The target is large ribosomal subunit protein uL22 from a Cloacimonadota bacterium.

Target sequence: MEGKCVSRFVRISPAKARRVANLVKDKDVITAIAMLEQIPNSAANPIRKAIKSAVSNIISQAGEIKVKEEDIILISIKVDTGSFKFMKRLRPRAMGRADVIKHRTSHISVIVAEKEEKEA

Starting nanobody, numbered sequentially along the chain: QVQLQESGGGLVQAGGSLRLSCAASGTTVSTYDMGWYRQAPGKERELVAGIPREGMLIYADSVKSRFTISRDNAKNTVYLQMNSLKPEDTAVYYCAAFSKRDRYRLYWGQGTQVTVSS

A model of the two together, with the target as the first chain:
């Protein structure tokens, strides 16, 4: 059983988001979330929220079956380049002109799953 | 087969210190994400400190600056130095090992009791 979350048009550059995602991609979700809380990078918060949403989705999908957060692992974090989000930012310039600053966005896709059962 | 054995728990007065040890067998601790969890009666198990194989140290906010996790690869052992202990730290402490490369298996020790009296 898998839980998924896709966060579209997140206002973080794809390069920054990928650096953070790569730090946590091989972890269980509890460790990943804890790492992201301590990483001083603006991309950590959107990625952490996406993981929490995917965890909530798998727990909700389980319905009558109790799924513990401690038994959930991170299968995939994928960061895709989103289209530009237009943001007007006026910089001081020579008279009569204003520059527009475009911001890159990211699509963050997270897949989580239950761990494999331990063999006796 | 990975096996984890915790030791070092006990009764201590508030403000005191304890060092927990987690001896591993059947694997090398440096190739696993190692961590300490705790569970108080009637509460969910929570991460206290972690040392992923890459070496980034992780601490819960409630223990930050008071607890120190470390790894001794020669002894294949992970430690949790607990200083300035508070009654709120009373719990069973569990060592855990995880590796995505070991089929996503998560291994737990049997736990060691830490009791902090006021």

All structures and binding changes described here were computed, not measured.

## Round 1: p.Leu106Ile

Leu106, in the binder's CDR3, only grazed the target's Glu70 and Lys115. Of the two, the running best and the p.Leu106Ile variant, the better predicted binder was by far the running best. The variant could not be placed reliably on the target. Such light contacts did not explain the loss, though isoleucine's branch near the backbone may have disturbed the loop.

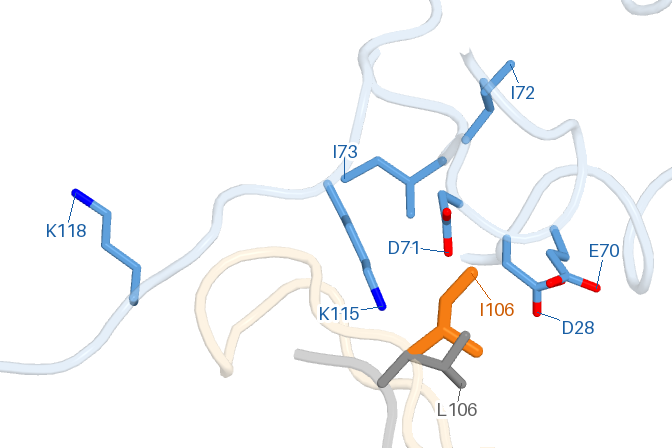
The p.Leu106Ile substitution near target Glu70 and Lys115, with the old side chain gray, the new one orange and target residues blue. Each close-up shows one of several predicted models, with close polar atoms joined by dashes; the text follows the consensus of the predictions, so the two can differ.

## Round 2: p.Tyr104Ser

Tyr104, also in CDR3, lay against Ile73 and Ile75 on a target strand. Predicted binding by the p.Tyr104Ser variant trailed far behind that of the running best. No dependable binding arrangement emerged. Serine's polar hydroxyl may have been a poor neighbor for this nonpolar patch.

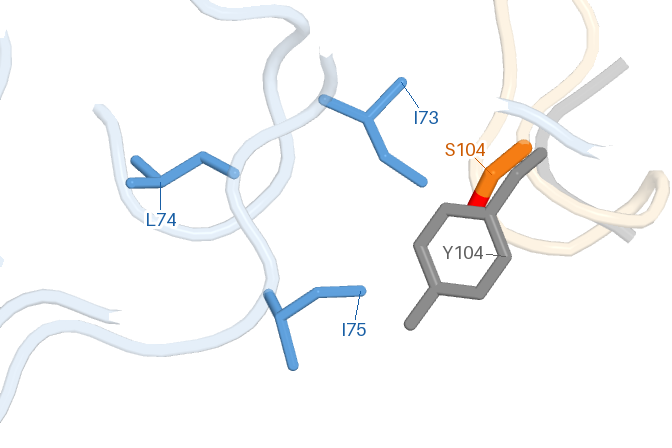
The p.Tyr104Ser variant laid onto the earlier pose, beside target Ile73, Leu74 and Ile75.

## Round 3: p.Asp33Asn

Asp33 in CDR1 rested against the target's Lys27 and formed a salt bridge with it. Computed against the running best, p.Asp33Asn was strongly negative for binding, and its position on the target was uncertain. Asparagine keeps roughly the shape of aspartate without the charge, so the attraction to Lys27 probably mattered.

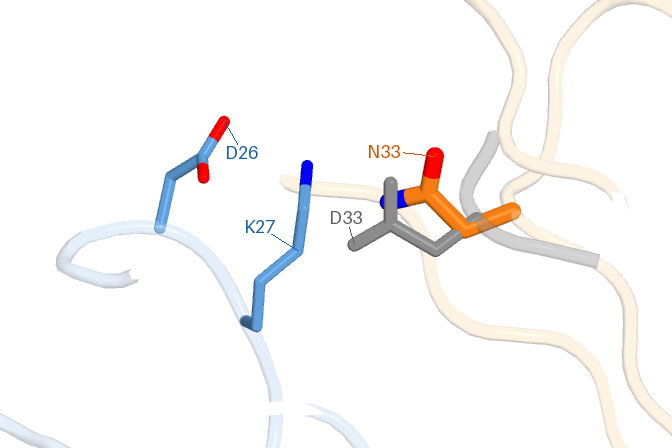
The p.Asp33Asn substitution with target Asp26 and Lys27.

## Round 4: p.Ile58Tyr

Ile58 in CDR2 sat against Ala34 and Met35 on a target helix. Between the running best and the p.Ile58Tyr variant, the prediction heavily favored the running best. The variant found no convincing fit. A large ring with a hydroxyl may have been too bulky or too polar for this hydrophobic spot.

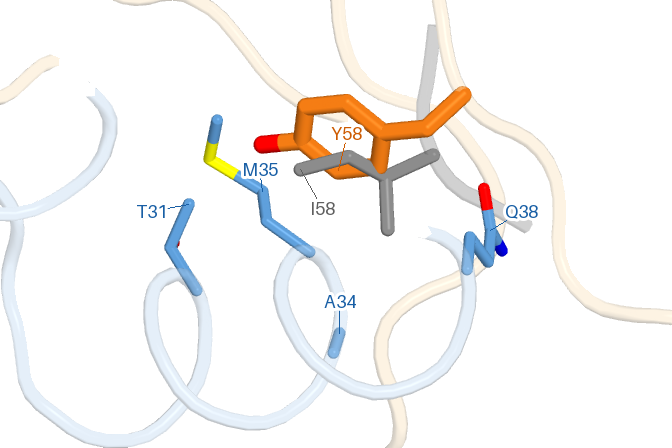
The p.Ile58Tyr substitution with target Thr31, Ala34, Met35 and Gln38.

## Round 5: p.Met56Trp

Met56 in CDR2 contacted the target's Met35 and Gln38. Modelled binding by the p.Met56Trp variant resembled that of the running best, which was retained. Tryptophan kept the contact with Met35 and reached Ile39 in place of Gln38. The site apparently had room for a larger hydrophobic group, but one contact simply replaced another.

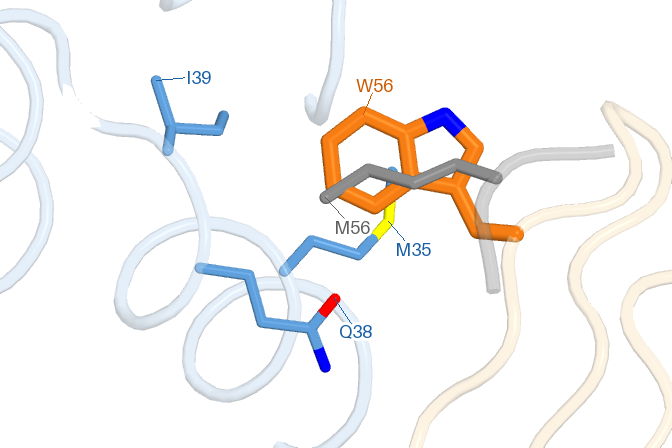
The p.Met56Trp substitution with target Met35, Gln38 and Ile39.

## Round 6: p.Pro52Thr

Pro52 in CDR2 made only glancing contact with the target's Lys27, Thr31 and Met35. Computed against the running best, p.Pro52Thr was strongly positive for binding, and the variant became the running best.

Threonine settled against Lys27 and Met35. Elsewhere, the binder's Phe98 lost contact with target Ile73, and its Tyr104 with target Ile75. A small, uncharged side chain seemed to fit this space well, and removing proline's ring may also have let the loop adjust.

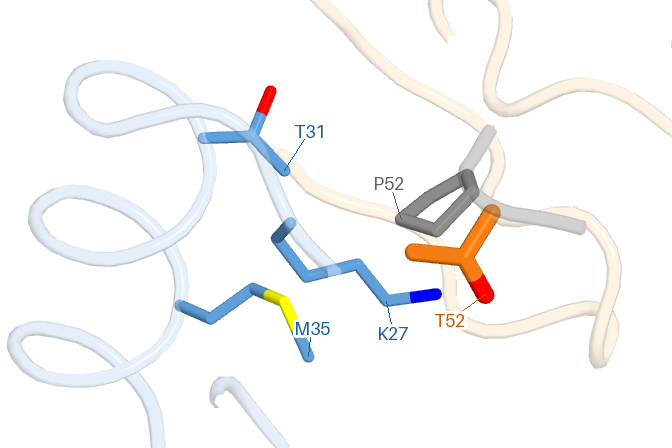
The p.Pro52Thr substitution with target Lys27, Thr31 and Met35.

## Round 7: p.Thr52Asp

The binder's new Thr52 lay against target Lys27 and Met35. Of the running best and the p.Thr52Asp variant, the running best was expected to bind much better. The variant had no trustworthy placement. Although aspartate might have paired with the lysine, burying a charge beside methionine probably cost more than it returned.

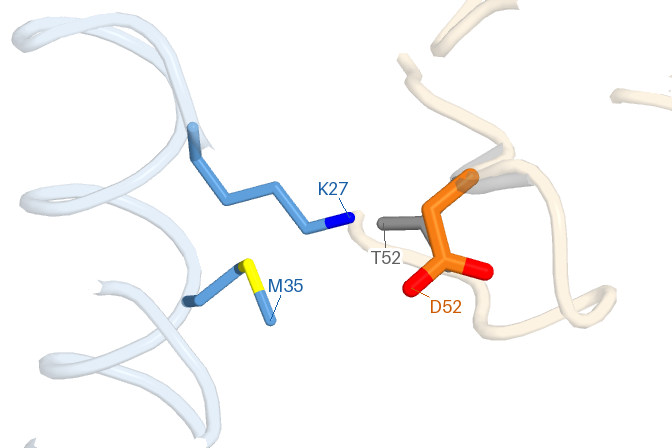
The p.Thr52Asp variant laid onto the earlier pose, with target Lys27 and Met35.

## Round 8: p.Thr31Asp

The binder's own Thr31, in CDR1, had no lasting contact with the target. Predicted binding by the p.Thr31Asp variant was close to that of the running best, so the substitution was not kept. Aspartate made no lasting contact either, which likely explained the tolerance. A backbone hydrogen bond from binder Tyr59 to target Gln38 disappeared without evident cost.

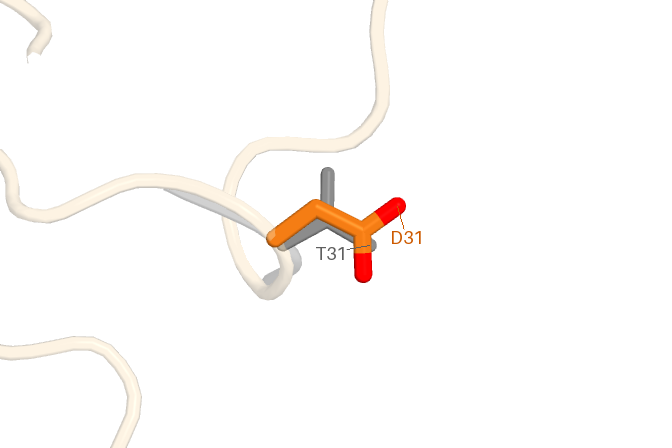
The p.Thr31Asp substitution, with no target residue close enough to be drawn.

## Round 9: p.Tyr104Ala

By this stage, the binder's Tyr104 rested on target Ile73 but no longer on Ile75. Computed against the running best, p.Tyr104Ala was positive for binding, and it was carried forward alongside p.Pro52Thr.

Alanine only brushed Ile73, and the gains appeared elsewhere. The binder's Lys100 hydrogen-bonded to the backbone of target Lys25, and its Leu106 met target Asp28. The backbone hydrogen bond to target Gln38 passed from binder Tyr59 to Leu57. Removing the ring may have let the binder seat itself better. Serine had fared very differently, perhaps because it is polar, but it was tested before p.Pro52Thr, so the comparison was imperfect.

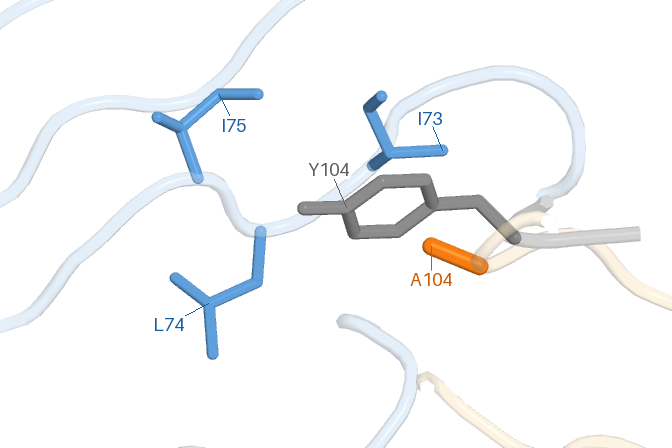
The p.Tyr104Ala substitution with target Ile73, Leu74 and Ile75.

## Round 10: p.Arg53Lys

Arg53 in CDR2 formed a salt bridge with the target's Asp26 while lying near the like-charged Lys27. Of the running best and the p.Arg53Lys variant, neither was the better predicted binder, and arginine stayed. Lysine lost the bridge and remained near Lys27, suggesting that the bridge had contributed little.

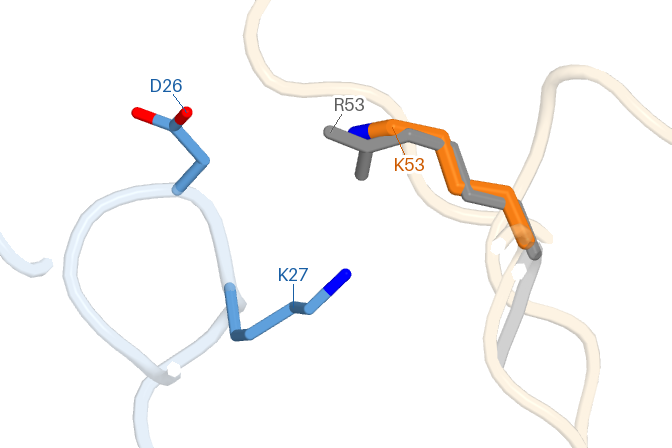
The p.Arg53Lys substitution with target Asp26 and Lys27.

## Round 11: p.Ala104Gln

The binder's Ala104 had only slight contact with target Ile73. Modelled binding by the p.Ala104Gln variant trailed that of the running best.

Glutamine grazed target Glu116 instead. The binder's Phe98 regained target Ile73 and its Leu106 met target Lys115, but target Glu70 lost both its salt bridge with binder Arg45 and its contact with Leu106. The longer, polar side chain may have shifted this edge of the interface away from Glu70.

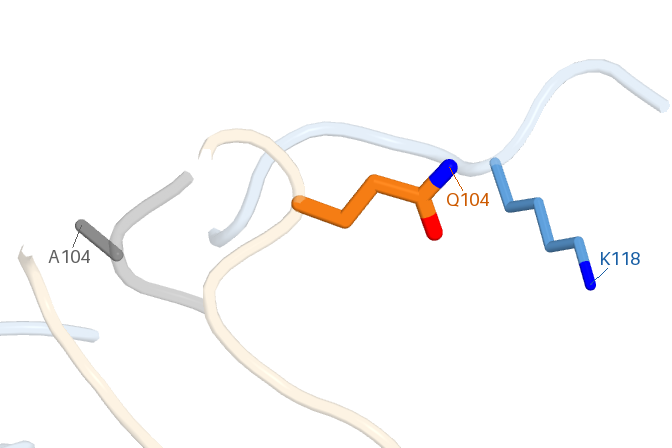
The p.Ala104Gln substitution, with the old binder laid onto the new pose and target Lys118 drawn.

## Round 12: p.Arg53Leu

The binder's Arg53 still paired with target Asp26, close to Lys27. Computed against the running best, p.Arg53Leu was flat for binding and was not adopted. Leucine made just a faint contact with Lys27, giving up attraction and repulsion alike. Together with the lysine result, this suggested that position 53 added little overall.

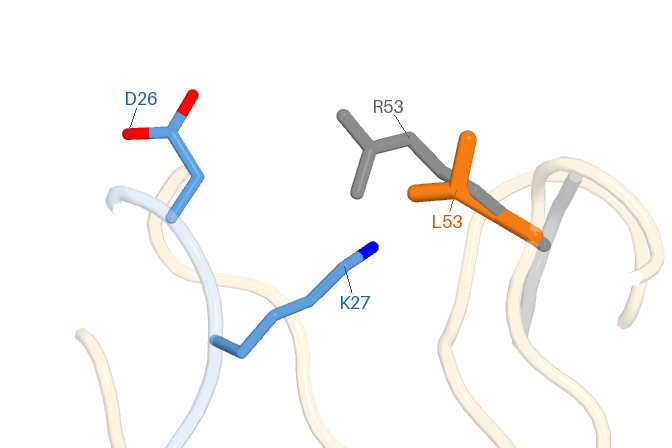
The p.Arg53Leu substitution with target Asp26 and Lys27.

## Round 13: p.Thr52Arg

Thr52 of the binder was nestled against target Lys27 and Met35. Between the running best and the p.Thr52Arg variant, the running best was the better predicted binder by a wide margin. The variant's placement was unresolved. Arginine probably crowded the site and repelled Lys27. With aspartate also disfavored, the position seemed to suit neither charge.

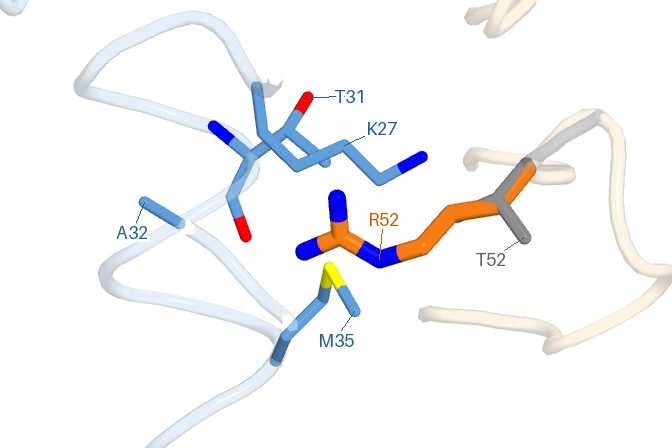
The p.Thr52Arg variant laid onto the earlier pose, with target Lys27, Thr31, Ala32 and Met35.

## Round 14: p.Phe98Arg

Phe98 in CDR3 lay against Lys27 and Asp28 in a target loop. Predicted binding by the p.Phe98Arg variant fell short of that of the running best.

Arginine kept contact with Asp28, formed a salt bridge with it and hydrogen-bonded to the backbone of target Glu70. Binder Arg103 also gained a hydrogen bond to the backbone of target Leu74. However, position 98 no longer pressed on Lys27, binder Arg45 lost its bridge to Glu70, and binder Lys100 lost its hold on target Lys25 and Asp26. The new polar bonds apparently could not repay the loss of the ring and these other contacts.

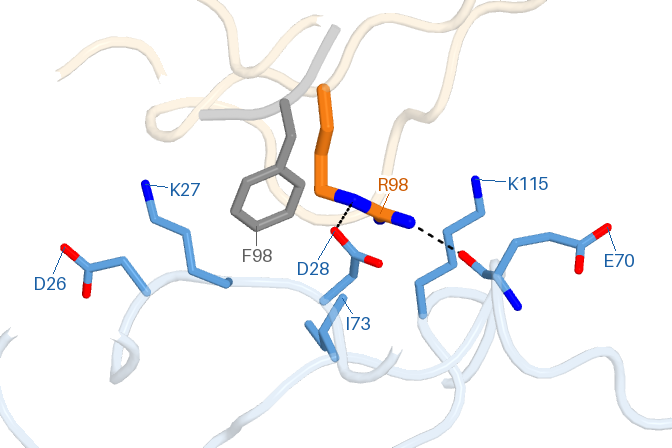
The p.Phe98Arg substitution among target residues including Lys27, Asp28 and Glu70.

## Round 15: p.Ile58Thr

The binder's Ile58 still covered target Ala34 and Met35. Computed against the running best, p.Ile58Thr was strongly negative for binding, and no reliable complex was obtained. Threonine branches like isoleucine but is smaller and polar. Taken with tyrosine, it suggested that this helix face preferred a medium-sized, fully nonpolar partner.

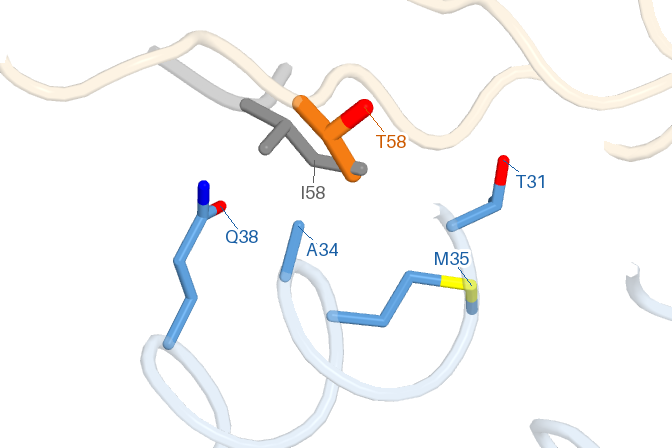
The p.Ile58Thr substitution with target Thr31, Ala34, Met35 and Gln38.

## Round 16: p.Leu57Met

Leu57 in CDR2 hydrogen-bonded through its backbone to target Gln38. Of the running best and the p.Leu57Met variant, neither was expected to bind better, and leucine stayed. Methionine only skimmed Gln38, binder Glu54 came near the like-charged target Asp26, and binder Leu106 left target Asp28. The side chain at position 57 seemed to matter little, consistent with leucine's backbone having made the contact.

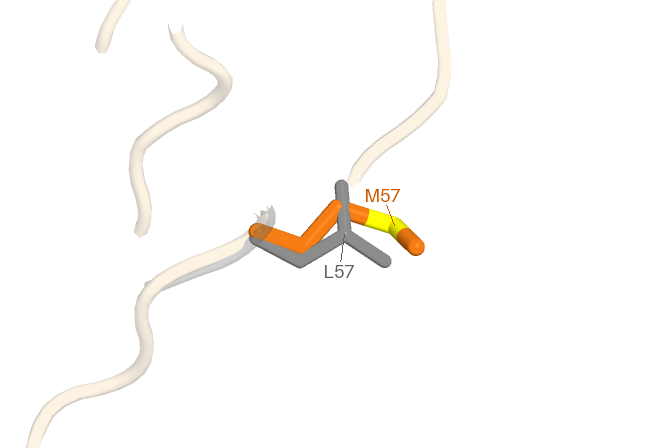
The p.Leu57Met substitution, with no target residue near enough to be drawn.

## Round 17: p.Glu54Thr

Glu54 in CDR2 formed a salt bridge with target Lys27. Modelled binding by the p.Glu54Thr variant lagged far behind that of the running best. The variant could not be positioned with any certainty. Threonine has neither glutamate's charge nor its reach, and the result echoed p.Asp33Asn: Lys27 appeared to need both of its acidic partners.

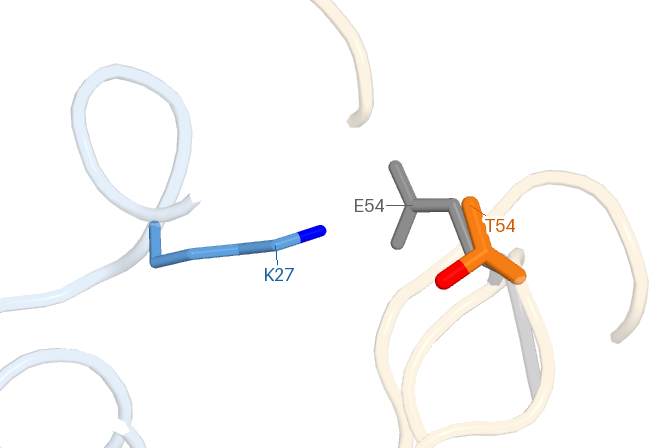
The p.Glu54Thr variant laid onto the earlier pose, with target Lys27.

## Round 18: p.Phe98Tyr

The ring of binder Phe98 rested on target Lys27 and Asp28. Computed against the running best, p.Phe98Tyr was flat for binding, so phenylalanine remained. Tyrosine kept the same contacts, although binder Leu106 lost touch with Asp28. The ring was probably what counted, with the hydroxyl adding no clear benefit.

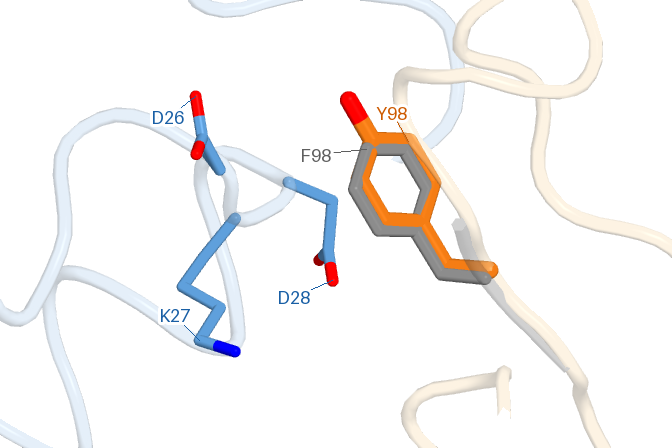
The p.Phe98Tyr substitution with target Asp26, Lys27 and Asp28.

## The resulting design

The best design overall carried p.Pro52Thr and p.Tyr104Ala. It was predicted to bind far better than the starting nanobody, although its modelled interface was only moderately certain.

Final sequence: QVQLQESGGGLVQAGGSLRLSCAASGTTVSTYDMGWYRQAPGKERELVAGITREGMLIYADSVKSRFTISRDNAKNTVYLQMNSLKPEDTAVYYCAAFSKRDRARLYWGQGTQVTVSS

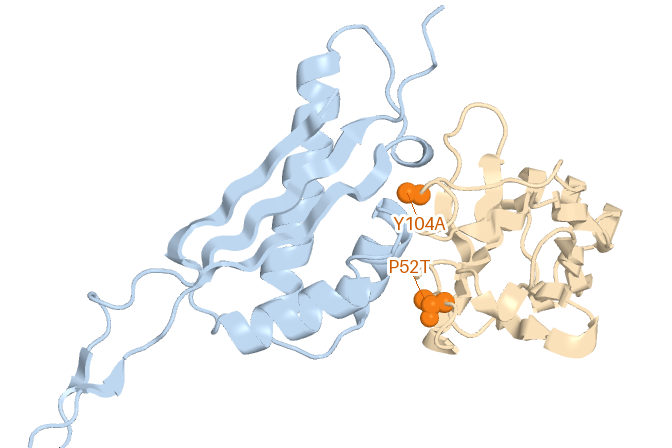
The whole final complex, with the target pale blue, the binder pale orange and the side chains changed by p.Pro52Thr and p.Tyr104Ala as orange spheres.

## What the predictions favored

The predictions favored a binder built around the target's Lys27, with acidic side chains at binder positions 33 and 54, an aromatic ring at 98 and a small, uncharged threonine at 52. On the target's Ala34 and Met35, they favored isoleucine at binder position 58, while position 56 accepted methionine or tryptophan. In CDR3, they preferred leucine to isoleucine at 106 and, with Thr52 present, alanine to tyrosine or glutamine at 104.

The binder's framework also took part, with Tyr37 and Leu47 on target Ile30 and with Arg45 and Trp108 on target Glu70, though none of these was varied. Binder positions 31, 53 and 57 tolerated the substitutions tried without predicted gain.

The changes to avoid, by these predictions, were removing either acidic partner of Lys27, placing a charge at binder position 52, putting tyrosine or threonine at 58, using serine or glutamine at 104, and trading the ring at 98 for arginine, even with a new salt bridge on offer.